# Nanobody variants against Myotis leukocyte immunoglobulin-like receptor subfamily A member 6

Target sequence: MYRKPSLSAQPGPSVARGATVTLQCGSEIWFDTFHLHRMGSLDPPQHLRLQNTSAPSQANFTLSPVTSGHQGTYRCYGSRSTSCYLLSHPSDPLELMVSG

Starting nanobody, numbered sequentially along the chain: QVQLQESGGGLVQAGGSLRLSCAASGGTEDILLMAWFRQAPGKAREFAAGINIIIRHTDYEDSVKGRFTISRDNAKNTMYLQMNSLKPEDTAVYYCAAYGPNDDYGEISWNNLNYWGKGTQVTVSS

In silico complex, binder last:
């Protein structure tokens, strides 16, 4: 229940400015909400609420167009709004590099 | 690693207000929960208010709802507790606490906070 989700970048963690990258946050257990946070950022975490509560569960955070402000280290989290906002352990960090 | 320092305690008349601050330093980017606990004389330390930084959810002990407001300044890594309409029963040492990185305590909850400040005294006179 509390295990960290996985976090990966598609097409990859190095992208050009102006391109599209999707940060995929997924878990073998069900969560109804995923949160994406760029470490050290003053911006609040982004979140996506899933329409269903099946396992495995995944949220896709699409950045388009990619800017230099998107560069950084990301972690993601799962939560269940129906279980007193249960929060997963953080994913391993993902370093997003922006060229150009 | 994470260090927490409270300030803003003191003596205040019933009905008055105080604002507590908790400055966090060292490894603060991985803090997931921050909370205020309080310990009245002769009593166990008890949860007063907390904030989940990731989902941006606040939680309050019933006796302080509507009177206390927890907030956080991300830029300063500082949590605040605005305490209004203070009562003598609010007299306690108030502790800042946090849940952060490298924690193997299991469930992420108010019951598993792993960083604690030294506390600040709040005394409410009648």
């Amino acid at each position: 229940m509390y295990r960290k989700p996985s976090l990966s970048a598609q097409p990859g963690p190095s992208v050009a400015r102006g391109a599209t990258v999707t940060l995929q946050c997924g878990s073998e257990i069900w969560f109804d909400t995923f949160h994406l946070h760029r470490m050290g950022s003053l911006d609040p975490p982004q979140h996506l609420r899933l329409q269903n509560t099946s396992a495995p569960s995944q949220a896709n955070f699409t950045l388009s167009p990619v800017t230099s402000g998107h560069q950084g280290t990301y972690r993601c989290y799962g939560s269940r709004s129906t279980s007193c906002y249960l929060l997963s352990h953080p994913s391993d960090p993902l370093e997003l590099m922006v060229s150009g | 690693q994470v260090q927490l320092q409270e300030s803003g305690g003191g003596l205040v008349q019933a009905g008055g207000s105080l604002r507590l601050s908790c400055a966090a330093s060292g490894g603060t980017e991985d803090i997931l929960l921050m909370a205020w606990f309080r310990q009245a004389p002769g009593k166990a330390r008890e949860f007063a208010a907390g904030i989940n930084i990731i989902i941006r959810h606040t939680d309050y002990e019933d006796s302080v709802k509507g009177r206390f407001t927890i907030s956080r300044d991300n830029a300063k890594n500082t949590m605040y507790l605005q305490m209004n309409s203070l009562k003598p029963e609010d007299t306690a040492v108030y502790y800042c606490a946090a849940y952060g990185p490298n924690d193997d305590y299991g469930e992420i909850s108010w019951n598993n906070l792993n960083y604690w400040g030294k506390g600040t005294q709040v005394t409410v006179s009648s």

Every structure and binding outcome here was computed, and none was measured.

## Y99S

When Y99S was introduced into the starting design, the first incumbent, predicted binding declined sharply. Tyr99, in CDR3, had only grazed the target's His89, yet with serine the nanobody could not be placed reliably. So slight a contact hardly explained the loss, and the side chain may instead have supported the binder's own loop.

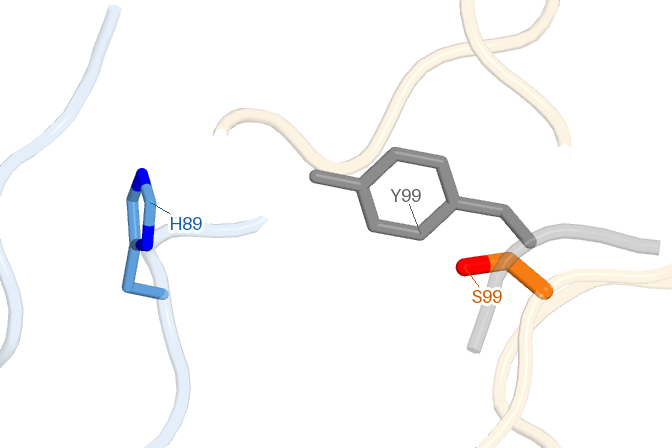
Y99S near the target's His89, with the old side chain gray, the new one orange and target residues blue. Here and below, any dashes link polar atoms that lie close in one sampled model; the text follows the consensus of the predictions, so the two can differ.

## R56H

R56H, compared with the incumbent, produced far looser predicted binding. Arg56 in CDR2 had rested against the target's Pro44, whereas the histidine mutant had no dependable binding mode. A short, rigid imidazole perhaps could not follow the path of the flexible arginine.

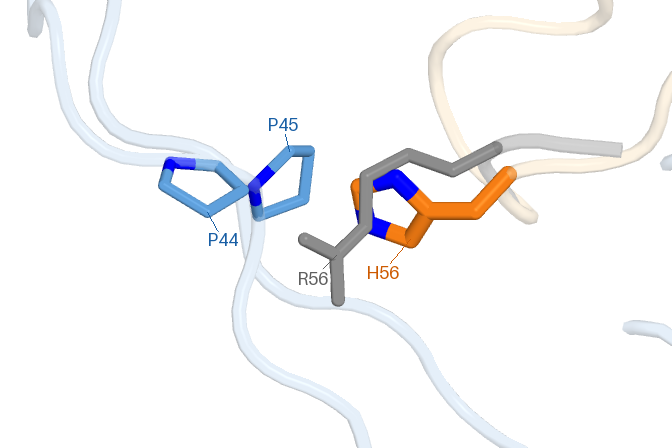
R56H with the target's Pro44 and Pro45.

## Y99V

The Y99V mutant was predicted to bind about as tightly as the incumbent and was not adopted. Valine gave up the glancing contact with the target's His89. Elsewhere, the binder's Asn52 gained a hydrogen bond to the backbone of target Cys84, Ile55 met that same cysteine, and Ile108 formed a main-chain hydrogen bond with target Leu87. Since valine served where serine had not, position 99 seemed to need some nonpolar bulk, though not a ring.

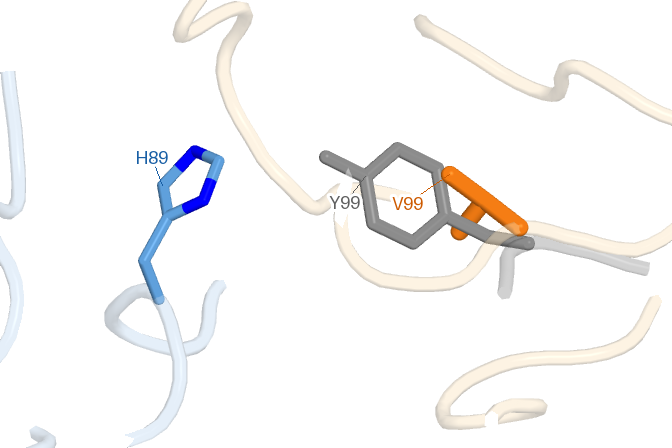
Y99V beside the target's His89.

## I55H

With I55H, predicted binding deteriorated greatly. Ile55 in CDR2 had nestled among the target's His35, Tyr85 and Leu87, and the mutant lacked a credible docked position. This largely hydrophobic patch probably accommodated a flat, polar ring poorly.

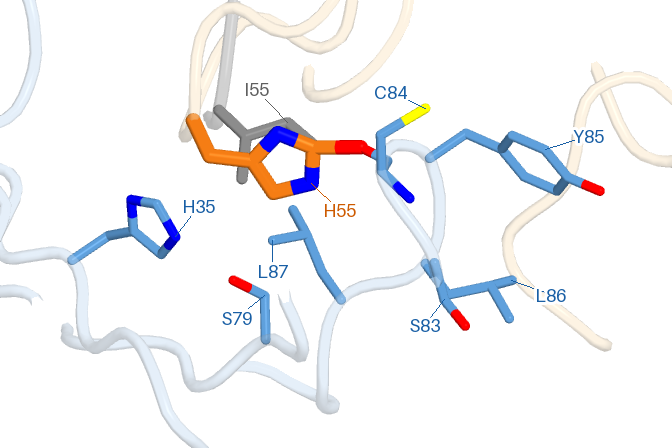
I55H among the target's His35, Tyr85, Leu87 and neighboring residues.

## R56N

Mutant R56N showed greatly diminished binding in the prediction. The contact between Arg56 and the target's Pro44 gave way to an uncertain complex. Asparagine carries its amide close to the backbone and may have lacked the reach to lie against the proline-bearing loop.

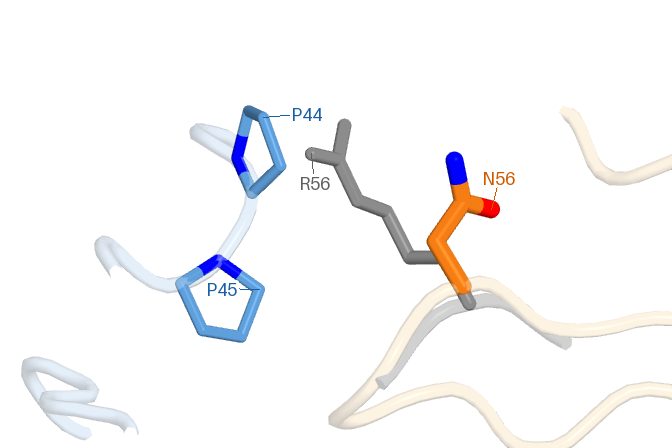
R56N near the target's Pro44 and Pro45.

## I55L

I55L left the predicted strength of the interaction about the same, so the incumbent stayed. Leucine kept the contacts with the target's His35, Tyr85 and Leu87. The binder's Asp59 picked up Tyr85, while its Leu32 lost Leu87. Alongside I55H, this suggested that aliphatic character mattered more here than the exact branching.

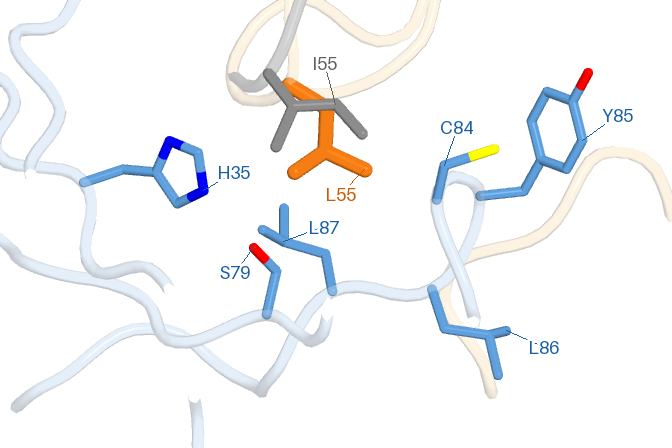
I55L with target residues including His35, Tyr85 and Leu87.

## I108L

When I108L was introduced, computed binding fell steeply. Ile108 in CDR3 had lain against the target's His89, but leucine yielded no trustworthy arrangement of the two proteins. The exchange tolerated at position 55 thus did not transfer. Isoleucine branches nearer the backbone, which may have mattered for the fit or for the shape of the loop.

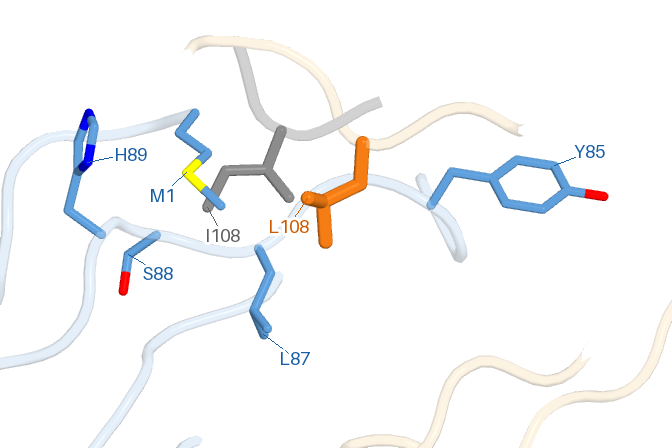
I108L near the target's Leu87, Ser88 and His89.

## E29L

E29L produced looser predicted binding than the incumbent. Glu29 in CDR1 had brushed the target's Met39 and Gly40, and with leucine the binding mode became uncertain. Those faint contacts offered little explanation, although a charged residue may simply have suited the edge of the interface better.

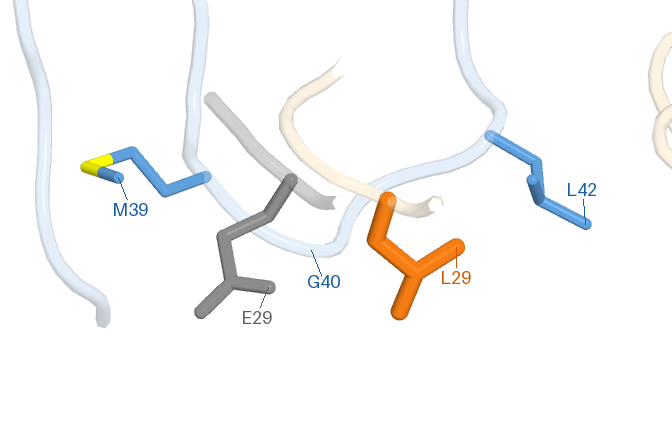
E29L beside the target's Met39, Gly40 and Leu42.

## E107I

The E107I mutant was expected to bind far less tightly than the incumbent. Glu107 in CDR3 had only skimmed the target's Leu86. Isoleucine might have seemed a natural partner for leucine, but no reliable complex emerged. The replacement possibly disturbed the neighboring Gly106 and Ile108, both of which engaged the target's His89.

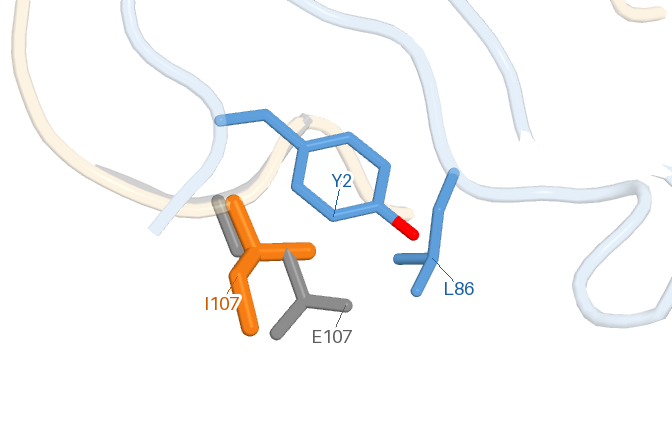
E107I with the target's Tyr2 and Leu86.

## R56W

With R56W, predicted binding deteriorated severely. Where Arg56 had touched the target's Pro44, tryptophan left the nanobody without a well-defined placement. Aromatic rings often stack well on proline, but this indole may have been too bulky and rigid for the site.

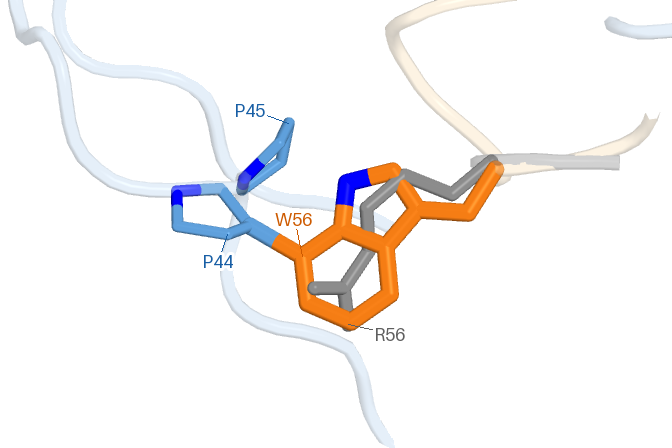
R56W next to the target's Pro44 and Pro45.

## P101V

Mutant P101V showed enhanced predicted binding and became the incumbent. Pro101 in CDR3 had made no consistent contact with the target, whereas valine settled against the target's Pro90. The gain plausibly came from this added nonpolar contact, although removing proline's backbone constraint could also have helped the loop adjust.

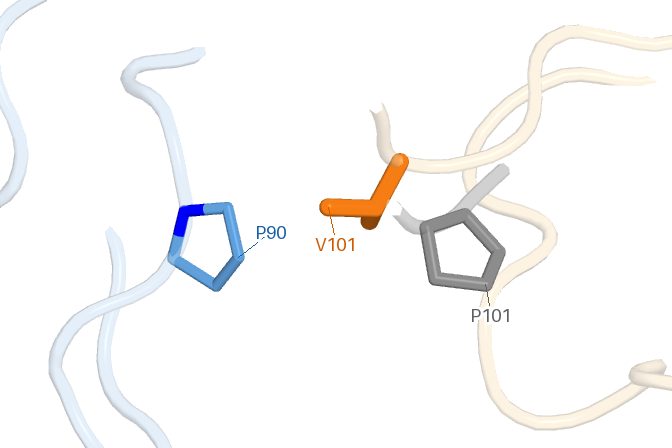
P101V beside the target's Pro90.

## L32I

L32I weakened the predicted interaction relative to the incumbent, which now carried P101V. At this CDR1 position, both leucine and isoleucine leaned on the target's Tyr77. However, although the binder's Ile54 gained target His37, its Asp30 lost a salt bridge to target Arg75. The altered branching may have shifted CDR1 enough to separate the charges.

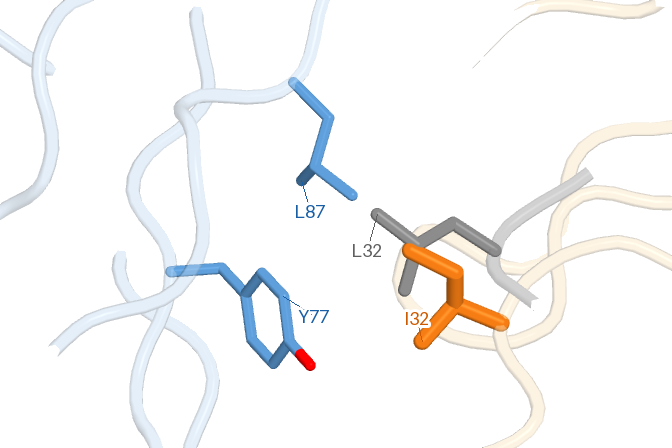
L32I with the target's Tyr77 and Leu87.

## S109L

When S109L was introduced into the incumbent, predicted binding declined. Ser109 in CDR3 had lightly touched the target's Leu86, and leucine found no lasting contact. As with E107I, a hydrophobic side chain near Leu86 brought no benefit, although the contacts did not reveal why binding was expected to weaken.

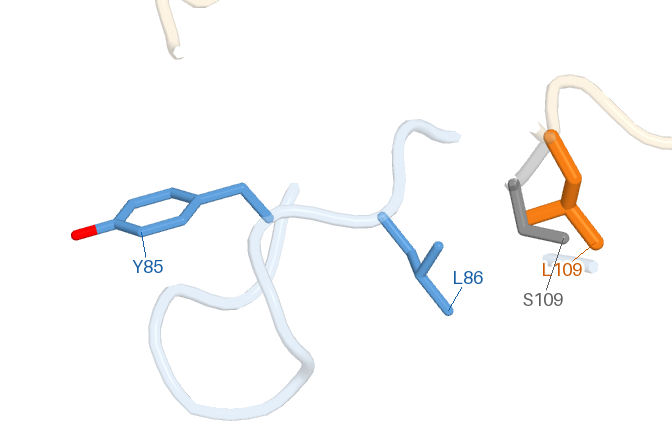
S109L near the target's Tyr85 and Leu86.

## R56Q

R56Q produced tighter predicted binding and was carried forward with P101V as the new incumbent. Arginine had lain against the target's Pro44, and glutamine lay against Pro45 instead. Like arginine, glutamine is flexible and unbranched near the backbone, and it reaches farther than asparagine. That shape could explain why it differed from histidine, asparagine and tryptophan, with its neutral tip perhaps suiting the prolines better than a charge. Only glutamine was tested with Val101 present, however, so the background may also have contributed.

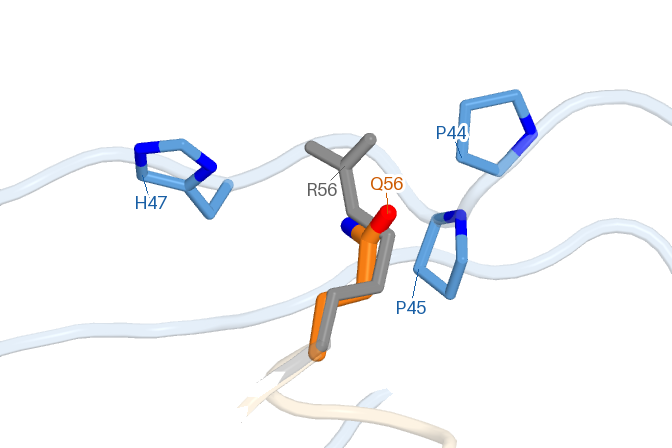
R56Q with the target's Pro44, Pro45 and His47.

## N52L

The N52L mutant was predicted to bind far less tightly than the incumbent. Asn52 in CDR2 had been in marginal contact with the target's Tyr85 and Leu87, and leucine left the docking unresolved. The amide may have helped organize CDR2 through hydrogen bonds that leucine cannot make.

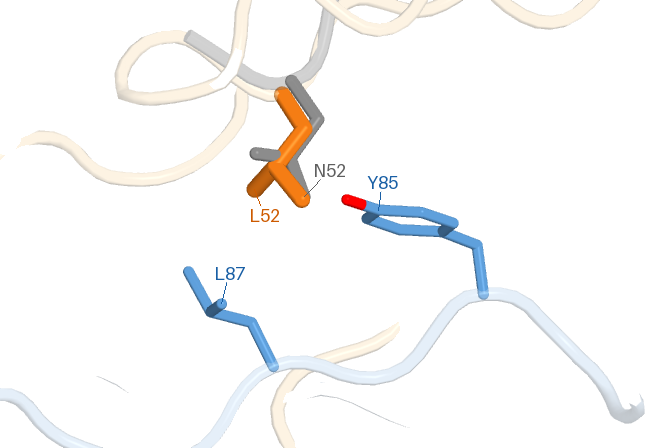
N52L beside the target's Tyr85 and Leu87.

## D30H

With D30H, predicted binding deteriorated versus the incumbent. Asp30 in CDR1 had formed a salt bridge with the target's Arg75, whereas histidine merely grazed target Met39. The binder's framework residue Ala75 also lost touch with target Leu42. Removing the negative charge was the likeliest cause, consistent with L32I, which had broken the same bridge.

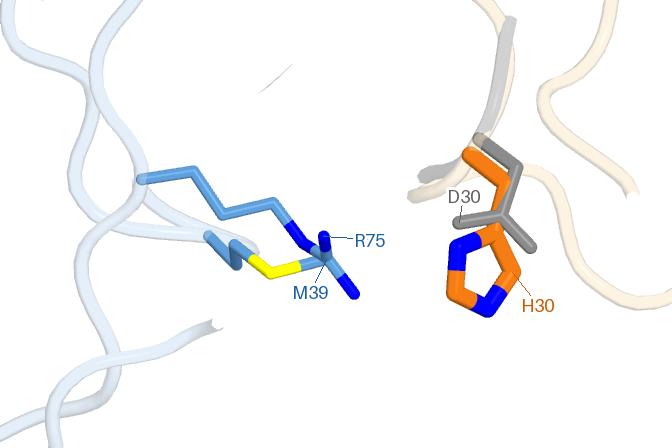
D30H with the target's Met39 and Arg75.

## The final design

The best design combined P101V and R56Q. It was predicted to bind far better than the starting nanobody, with moderate confidence in its modelled interface.

Final sequence: QVQLQESGGGLVQAGGSLRLSCAASGGTEDILLMAWFRQAPGKAREFAAGINIIIQHTDYEDSVKGRFTISRDNAKNTMYLQMNSLKPEDTAVYYCAAYGVNDDYGEISWNNLNYWGKGTQVTVSS

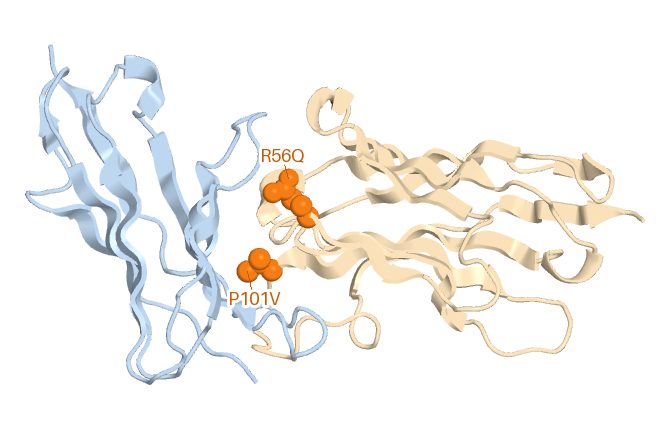
The final complex, with the target pale blue, the binder pale orange and the side chains changed by R56Q and P101V as orange spheres.

## What this target wanted from a binder

The predictions favored aliphatic side chains against the target's strands and adjoining loop. In the final model, the binder's Leu32 met Tyr77, Ile54 met His35, Tyr77 and Leu87, and Ile55 met His35, Ser79 and Leu87. Leucine was tolerated at position 55, but positions 32 and 108 preferred their original branching.

Around this patch, the predictions favored an acidic residue at binder position 30 facing Arg75, a slender, flexible glutamine at 56 against Pro45, and a small nonpolar valine at 101 against Pro90. The target's His89 anchored CDR3 through packing with Tyr105 and Ile108 and hydrogen bonds involving the backbone at Tyr105 and Gly106. The binder's His57 and Ala75, neither of which was varied, rested on target Tyr85 and Leu42, respectively.

The replacements to avoid, by these predictions, were histidine at 30 or 55, rings or a short amide at 56, and serine at 99. Hydrophobic replacements of the polar residues at 29, 52, 107 and 109 were all disfavored as well, so a faint contact with the target did not mean that a position was free to change.